The target was 16S rRNA (guanine(966)-N(2))-methyltransferase RsmD from Chloroflexota.

Target sequence: MRVVAGEAKGRKLKSPKTPGTRPIIDRVKTALFDILATRIRGTRFLDLFAGTGSVGIEALSRGATFATFIEMNGSVLKLVRENLAITGLLARAETIRADAFKFLQTHAVPNHTGMPLTRAPYDIIYVAPPQYQKLAAHALEMLDSSPLVSDTSLVIVQVHPKEREDVLAVALARLLLRDERRYGSTLLMFYEVKREKSIDVDTTTTS

Starting minibinder sequence: ERGMTPREILEEYREVMRAVYERYRERKRRIVRNYPRGEARKYLKAAFEFYLEQAREIAELHADFLREAERRERRR

Predicted structure:
């Protein structure tokens, strides 16, 4: 697997000998970042189910300011750190050995003022869990109420097309599906926070 | 292709550790700003423990790189 574009373009990424998750294929990764285009620049990126870190590393290479990588498997996470070091991106990354849902839970506690918690929100959140356990739907539900999601955040869900209906069944208060793209056995679903419509107020009020 | 030299490894280590420490400092500032003193204590402890964990993992990684690089240099 290889970094496709940006400051680390062409660098080979190490992969685990026994993969725990299905890696994104290079063509799908290219398509994803073509859709994101310049939106990736200057962003804080969350790779919530990092695996080999391919997507988060690509984001950094293409101009994300910072990326957090969540991975439960310690040996896989060490491989992510190695890939970040050999691509020269490690200083702009944070790697956390954690269950993704525990990580989201830890950041769900509101502060006393309603201000951001100990961690700033992410501009782009990438959600590509293992198949077949409704994990994407569960993560999306937690993100819908999470302080890690700001009003300008983009949440990207990667699932098998057969899981689409499970993801759509989630009741969401903030997030709205804006777009989806299918690439063979991969479906990308793009969520943004609902915009509040301005209340029509007659500014010519009689004084 | 060729790995990093010991000098390059140490330079990267310093850069990465500086970034980790600065993120830890920023996290402390956010905690103090957003929580009452008594409640902030548990979050400050957690932030420090996370910093120590990150620092250890990065040090271990670069120690591995240094051992590999020194073996290459001894072989000429």

All structures and binding effects here were computed, not measured.

## Candidate 1: E1->D/F65->L

In the starting design, the first reference, binder E1 lay in a loop without a steady partner, and F65 on helix 2 rested against target A85. With E1->D/F65->L, predicted affinity climbed sharply, and this candidate became the reference.

D1 made no lasting contact, L65 only grazed A85, and binder N34 lost its hydrogen bond to target N111. These contacts did not explain the gain.

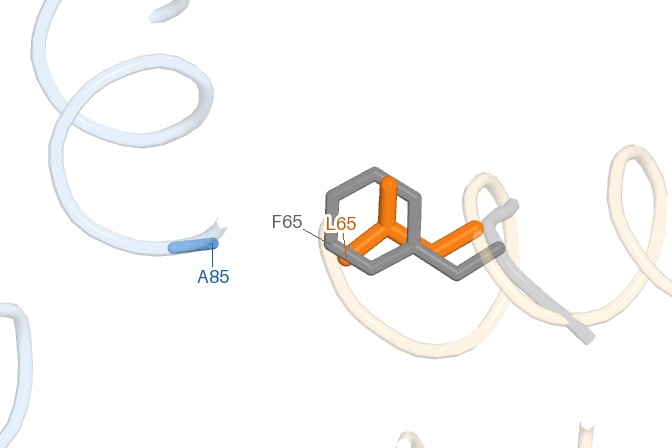
F65->L beside target A85, with the old side chain gray, the new one orange and the target blue. Only one of the repeated predictions is pictured each time, with dashes for its possible hydrogen bonds; the discussion ignores those that don't recur across predictions.

## Candidate 2: R27->Y/Y35->M

Binder R27 on helix 1 formed a salt bridge with target E94, near the like-charged target R119. Binder loop residue Y35 touched target M115 and hydrogen-bonded to the P116 backbone. In the model, the variant looked neither better nor worse than the reference, which was retained.

Y27 hydrogen-bonded to E94 and lay against target T118 and R119, M35 met target L117, and binder R30 settled against T118. These contacts may have offset those lost.

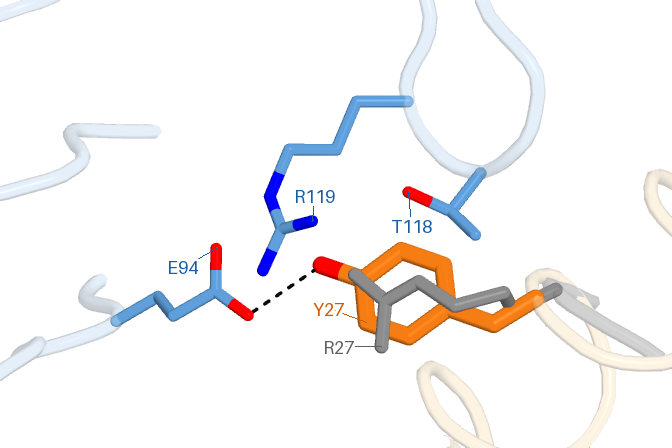
R27->Y with target E94, T118 and R119.

## Candidate 3: A19->Y/Q54->I

Binder A19 on helix 1 sat against target A91, and Q54 on helix 2 hydrogen-bonded to the backbone of target T95. Computationally, this candidate bound far less favorably than the reference and was dropped.

It could not be placed reliably on the target. Tyrosine may have been too bulky for alanine's space, though neither edit was tested alone.

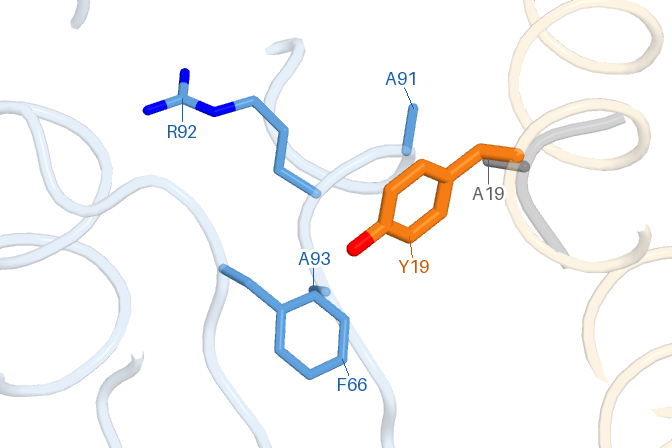
A19->Y laid onto the reference's pose, near target F66, A91, R92 and A93.

## Candidate 4: R30->K/I58->V

Binder R30 on helix 1 brushed target L117, T118 and A120, while I58 on helix 2 packed against target L90. The predicted effect was much weaker binding, so the reference stood.

K30 grazed only A120, and V58 had no steady partner. Valine, one carbon smaller, may have fallen short of L90.

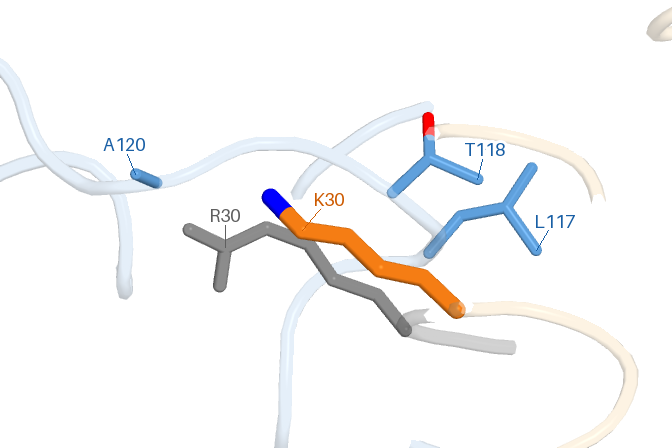
R30->K with target L117, T118 and A120.

## Candidate 5: E12->Y/D64->W

Binder E12 on helix 1 touched target A85, and D64 on helix 2 formed a salt bridge with target K78. On evaluation, this candidate was predicted to bind more weakly than the reference and was set aside.

Y12 hydrogen-bonded to the target backbone at L84, A85 and L90 and touched A85 and G88. W64 met target K14, E82 and I86, and binder L61 reached L90. The added contacts apparently did not repay the lost salt bridge or the cost of fitting large rings.

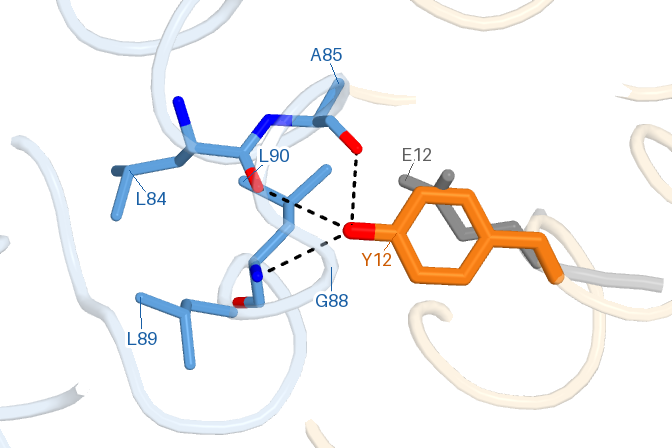
E12->Y with target L84, A85, G88, L89 and L90.

## Candidate 6: R27->D/I31->T

On helix 1, binder R27 paired with target E94, and I31 leaned on target T118. With these edits, computed affinity fell steeply, and neither was kept.

Both new residues merely grazed T118. Binder R30 gained a hydrogen bond to the T118 backbone, while binder E12 left target A85. Aspartate probably turned attraction to E94 into repulsion, and looser packing by threonine may have contributed.

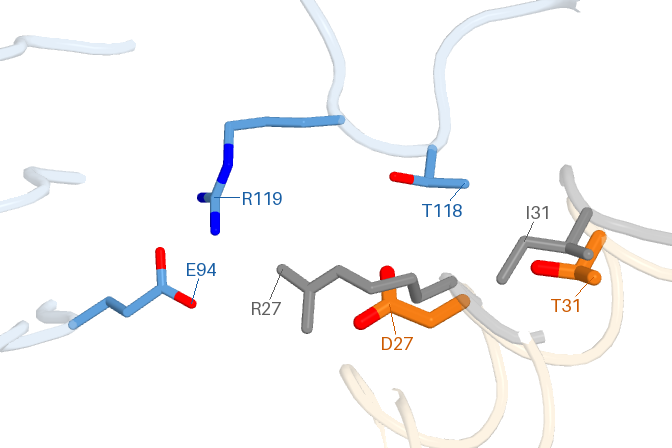
R27->D/I31->T with target E94, T118 and R119.

## Candidate 7: E15->M/Q54->T

Binder E15 on helix 1 touched target A91, and binder Q54 bonded to the target T95 backbone. The modelled variant looked about as good a binder as the reference, which stayed.

M15 kept the A91 contact, whereas T54 had no steady partner. The T95 hydrogen bond thus seemed dispensable, unless methionine compensated for it.

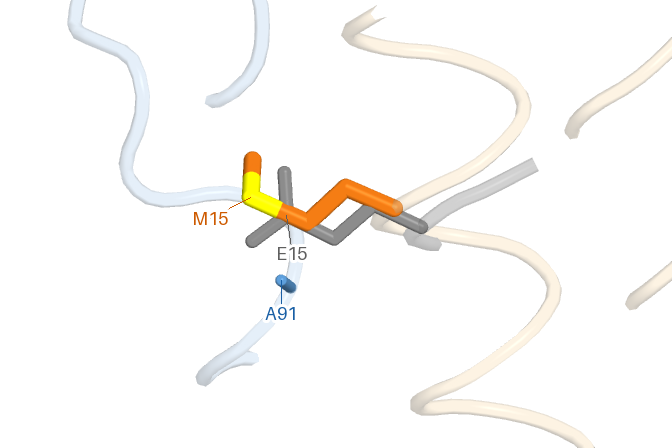
E15->M beside target A91.

## Candidate 8: I31->S/F50->I

Binder I31 contacted target T118, and F50 on helix 2 lay across target strand residues E94 and I96. In the computation, this candidate compared very unfavorably with the reference and was discarded.

No dependable bound arrangement emerged. Shrinking both hydrophobic side chains plausibly removed packing that positioned the helices.

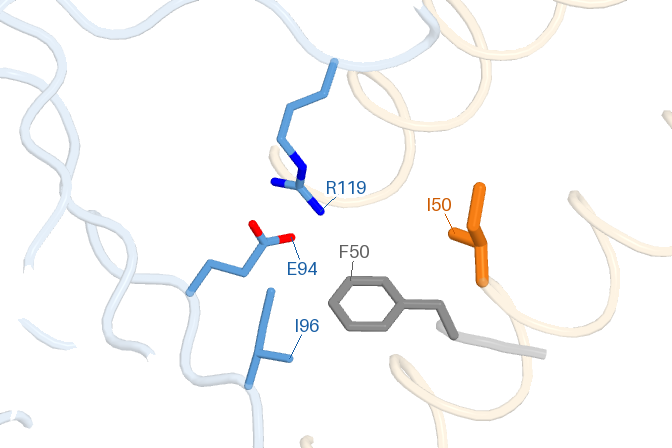
F50->I laid onto the reference's pose, near target E94, I96 and R119.

## Candidate 9: E12->D/Y43->T

Binder E12 touched target A85, while Y43 on helix 2 had no steady target contact. The expected effect was a large loss of binding, and the reference was unchanged.

The binder's placement was uncertain, so contacts offered no explanation. Aspartate and threonine both suit helices poorly and may have unsettled the fold.

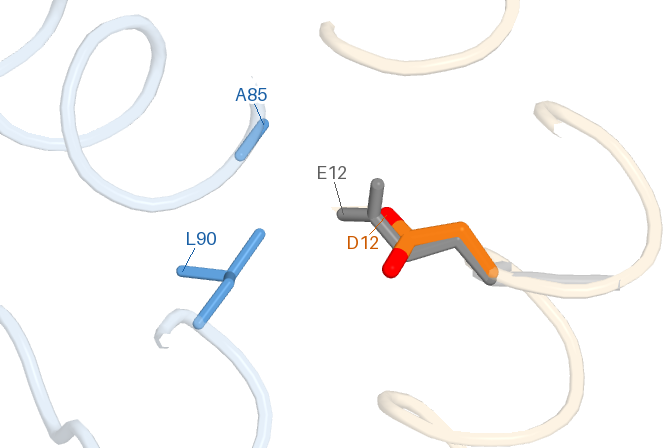
E12->D laid onto the reference's pose, near target A85 and L90.

## Candidate 10: I31->M/F50->S

Binder I31 rested on target T118, and binder F50 on target E94 and I96. Evaluation predicted weaker binding than the reference, so the edits were dropped.

M31 still reached T118, but S50 made no lasting contact. Binder Q54 and I58 also lost their holds on target T95 and L90. This suggested that the aromatic ring helped seat helix 2.

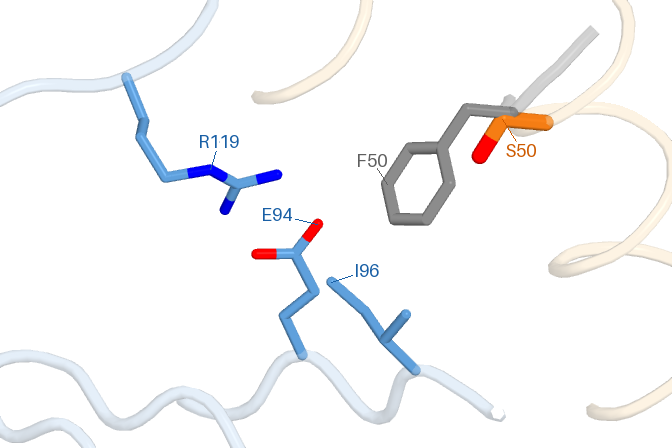
F50->S with target E94, I96 and R119.

## Candidate 11: Q54->L/E57->W

On helix 2, binder Q54 bonded to the target T95 backbone, and E57 lay against target R81 in a salt bridge. With these edits, predicted affinity dropped sharply, and the reference stood.

The model found no convincing placement. Since candidate 7 had tolerated losing Q54, replacing R81's acidic partner with a bulky ring was the likelier cause, though L54 could have contributed.

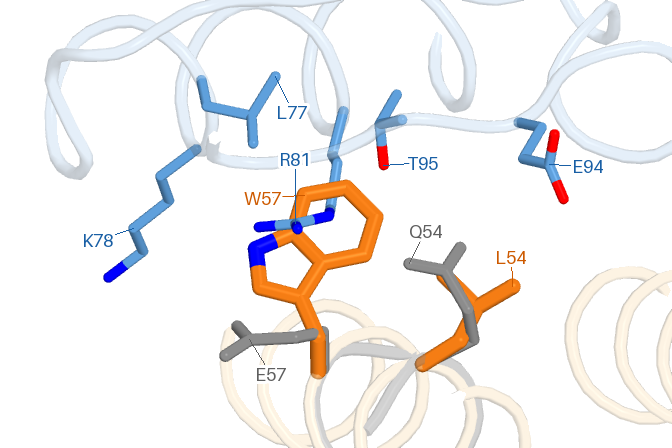
Q54->L/E57->W laid onto the reference's pose, near target L77, K78, R81, E94 and T95.

## Candidate 12: K45->A/E68->R

Neither K45 nor E68, both on binder helix 2, had a steady target contact. In the prediction, the variant looked like a better binder than the reference and replaced it.

A45 remained unengaged. R68 formed a salt bridge with target E82 despite the nearby positive target K14, and binder I58 gained contact with target R81. The new charge pair was a plausible cause, although alanine may also have steadied the helix.

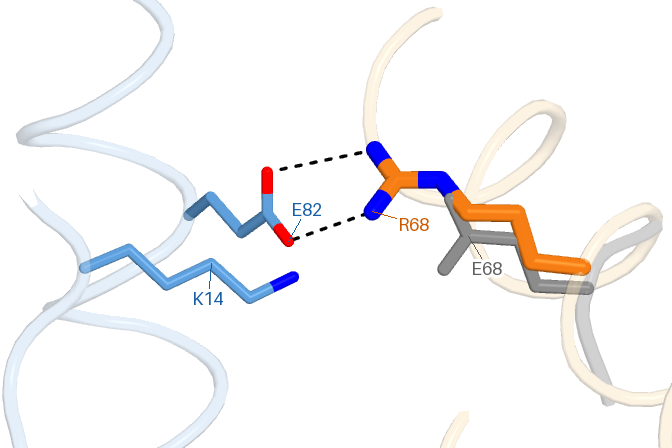
E68->R with target K14 and E82.

## Candidate 13: E12->S/A47->L

Binder E12 touched target A85, while A47 on helix 2 had no lasting target partner. Computationally, this candidate bound more favorably than the reference and became the new one.

Neither S12 nor L47 held a target contact, and binder R30 left target A120, so the contacts did not account for the gain. Leucine may have improved packing within the binder.

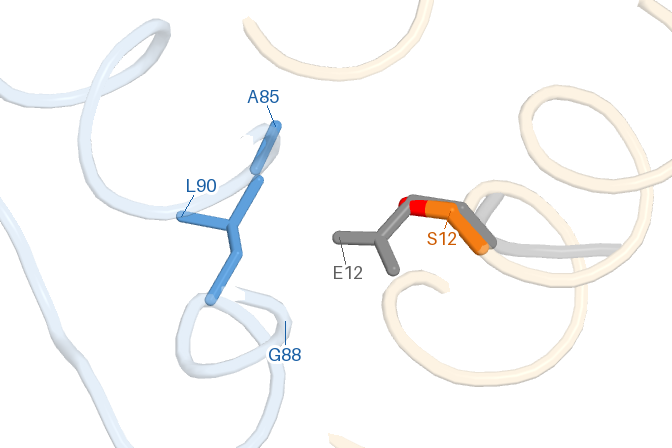
E12->S with target A85, G88 and L90.

## Candidate 14: V16->Y/Y43->D

Binder V16 on helix 1 nestled against target L90 and A91, and in this reference binder Y43 touched target L117. The modelled effect was far weaker binding, and neither edit was kept.

Y16 retained both contacts, but D43 lost L117 and binder I58 came away from L90. The larger ring may have displaced I58, and aspartate was probably a poor partner for leucine.

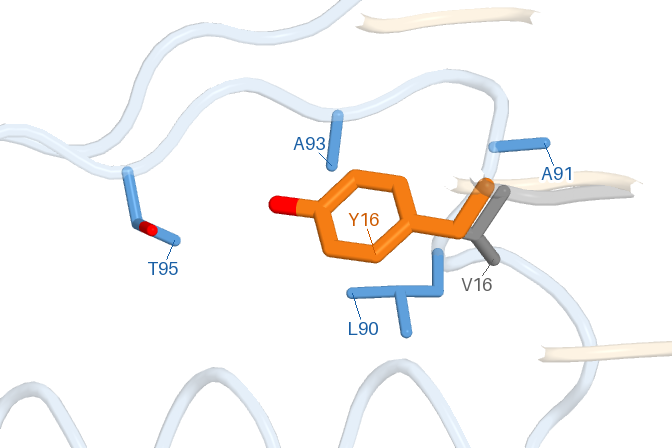
V16->Y with target L90, A91, A93 and T95.

## Candidate 15: I58->E/R68->L

Binder I58 packed against target L90, and binder R68 paired with target E82. Once evaluated, this candidate was predicted to bind much more weakly than the reference and was set aside.

E58 formed a salt bridge with target R81, while L68 had no steady partner. Binder R23 lost its hydrogen bond to the target A91 backbone, and binder Y35 and F50 left target L117 and E94, respectively. The new charge pair apparently could not replace the hydrophobic contact and the E82 bridge.

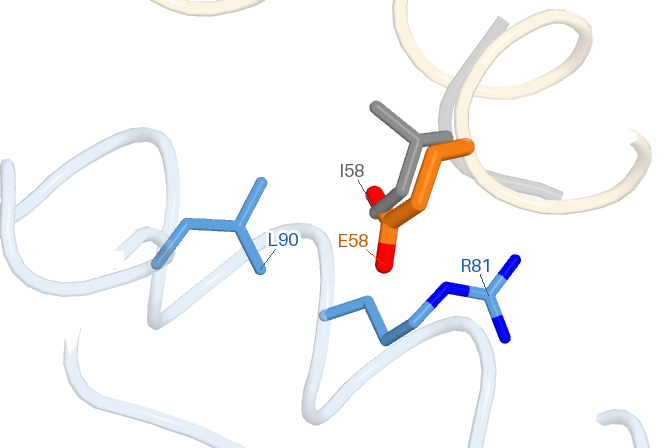
I58->E with target R81 and L90.

## Final design

Candidate 13 was the best overall, carrying E1->D/E12->S/K45->A/A47->L/F65->L/E68->R. It was predicted to bind far better than the starting design.

Final sequence: DRGMTPREILESYREVMRAVYERYRERKRRIVRNYPRGEARKYLAALFEFYLEQAREIAELHADLLRRAERRERRR

In its confidently modelled interface, binder D1 formed a salt bridge with target R11, binder M4 touched target A85 and I86, and binder L65 touched target E82.

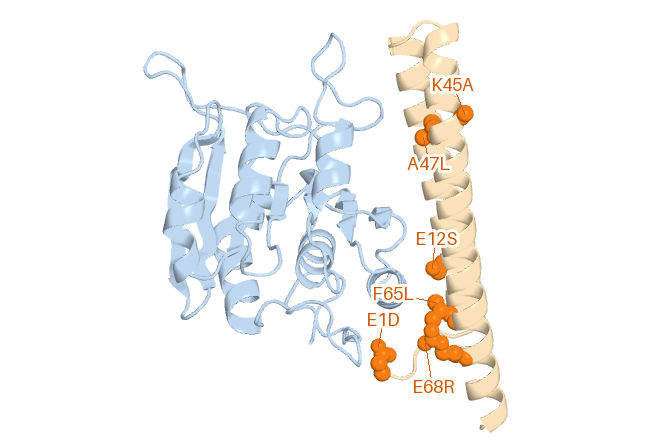
The final complex, with the target pale blue, the binder pale orange and side chains changed from the start as orange spheres.

## What the predictions favored

Edits came in pairs, so preferences at single positions remained inferences. On binder helix 1, the predictions favored compact V16 and A19 against the target's L90–A91 loop, and hydrophobic I31 on target T118. Binder R23, never edited, hydrogen-bonded to the target backbone at A91 and A93. Position 27 suited a hydrogen-bond donor, arginine or tyrosine, facing target E94.

On binder helix 2, they favored aromatic F50 over target E94 and I96, I58 reaching target L90, and Y43 beside target L117. Complementary charges completed the interface, with binder E57 facing target R81 and binder R68 facing target E82. Binder positions 15 and 54 appeared more tolerant.

The predictions argued against large rings at binder positions 16, 19 and 57, acids at 27, 43 and 58, and smaller side chains at 31, 50 and 58. Extra contacts alone did not ensure better predicted binding.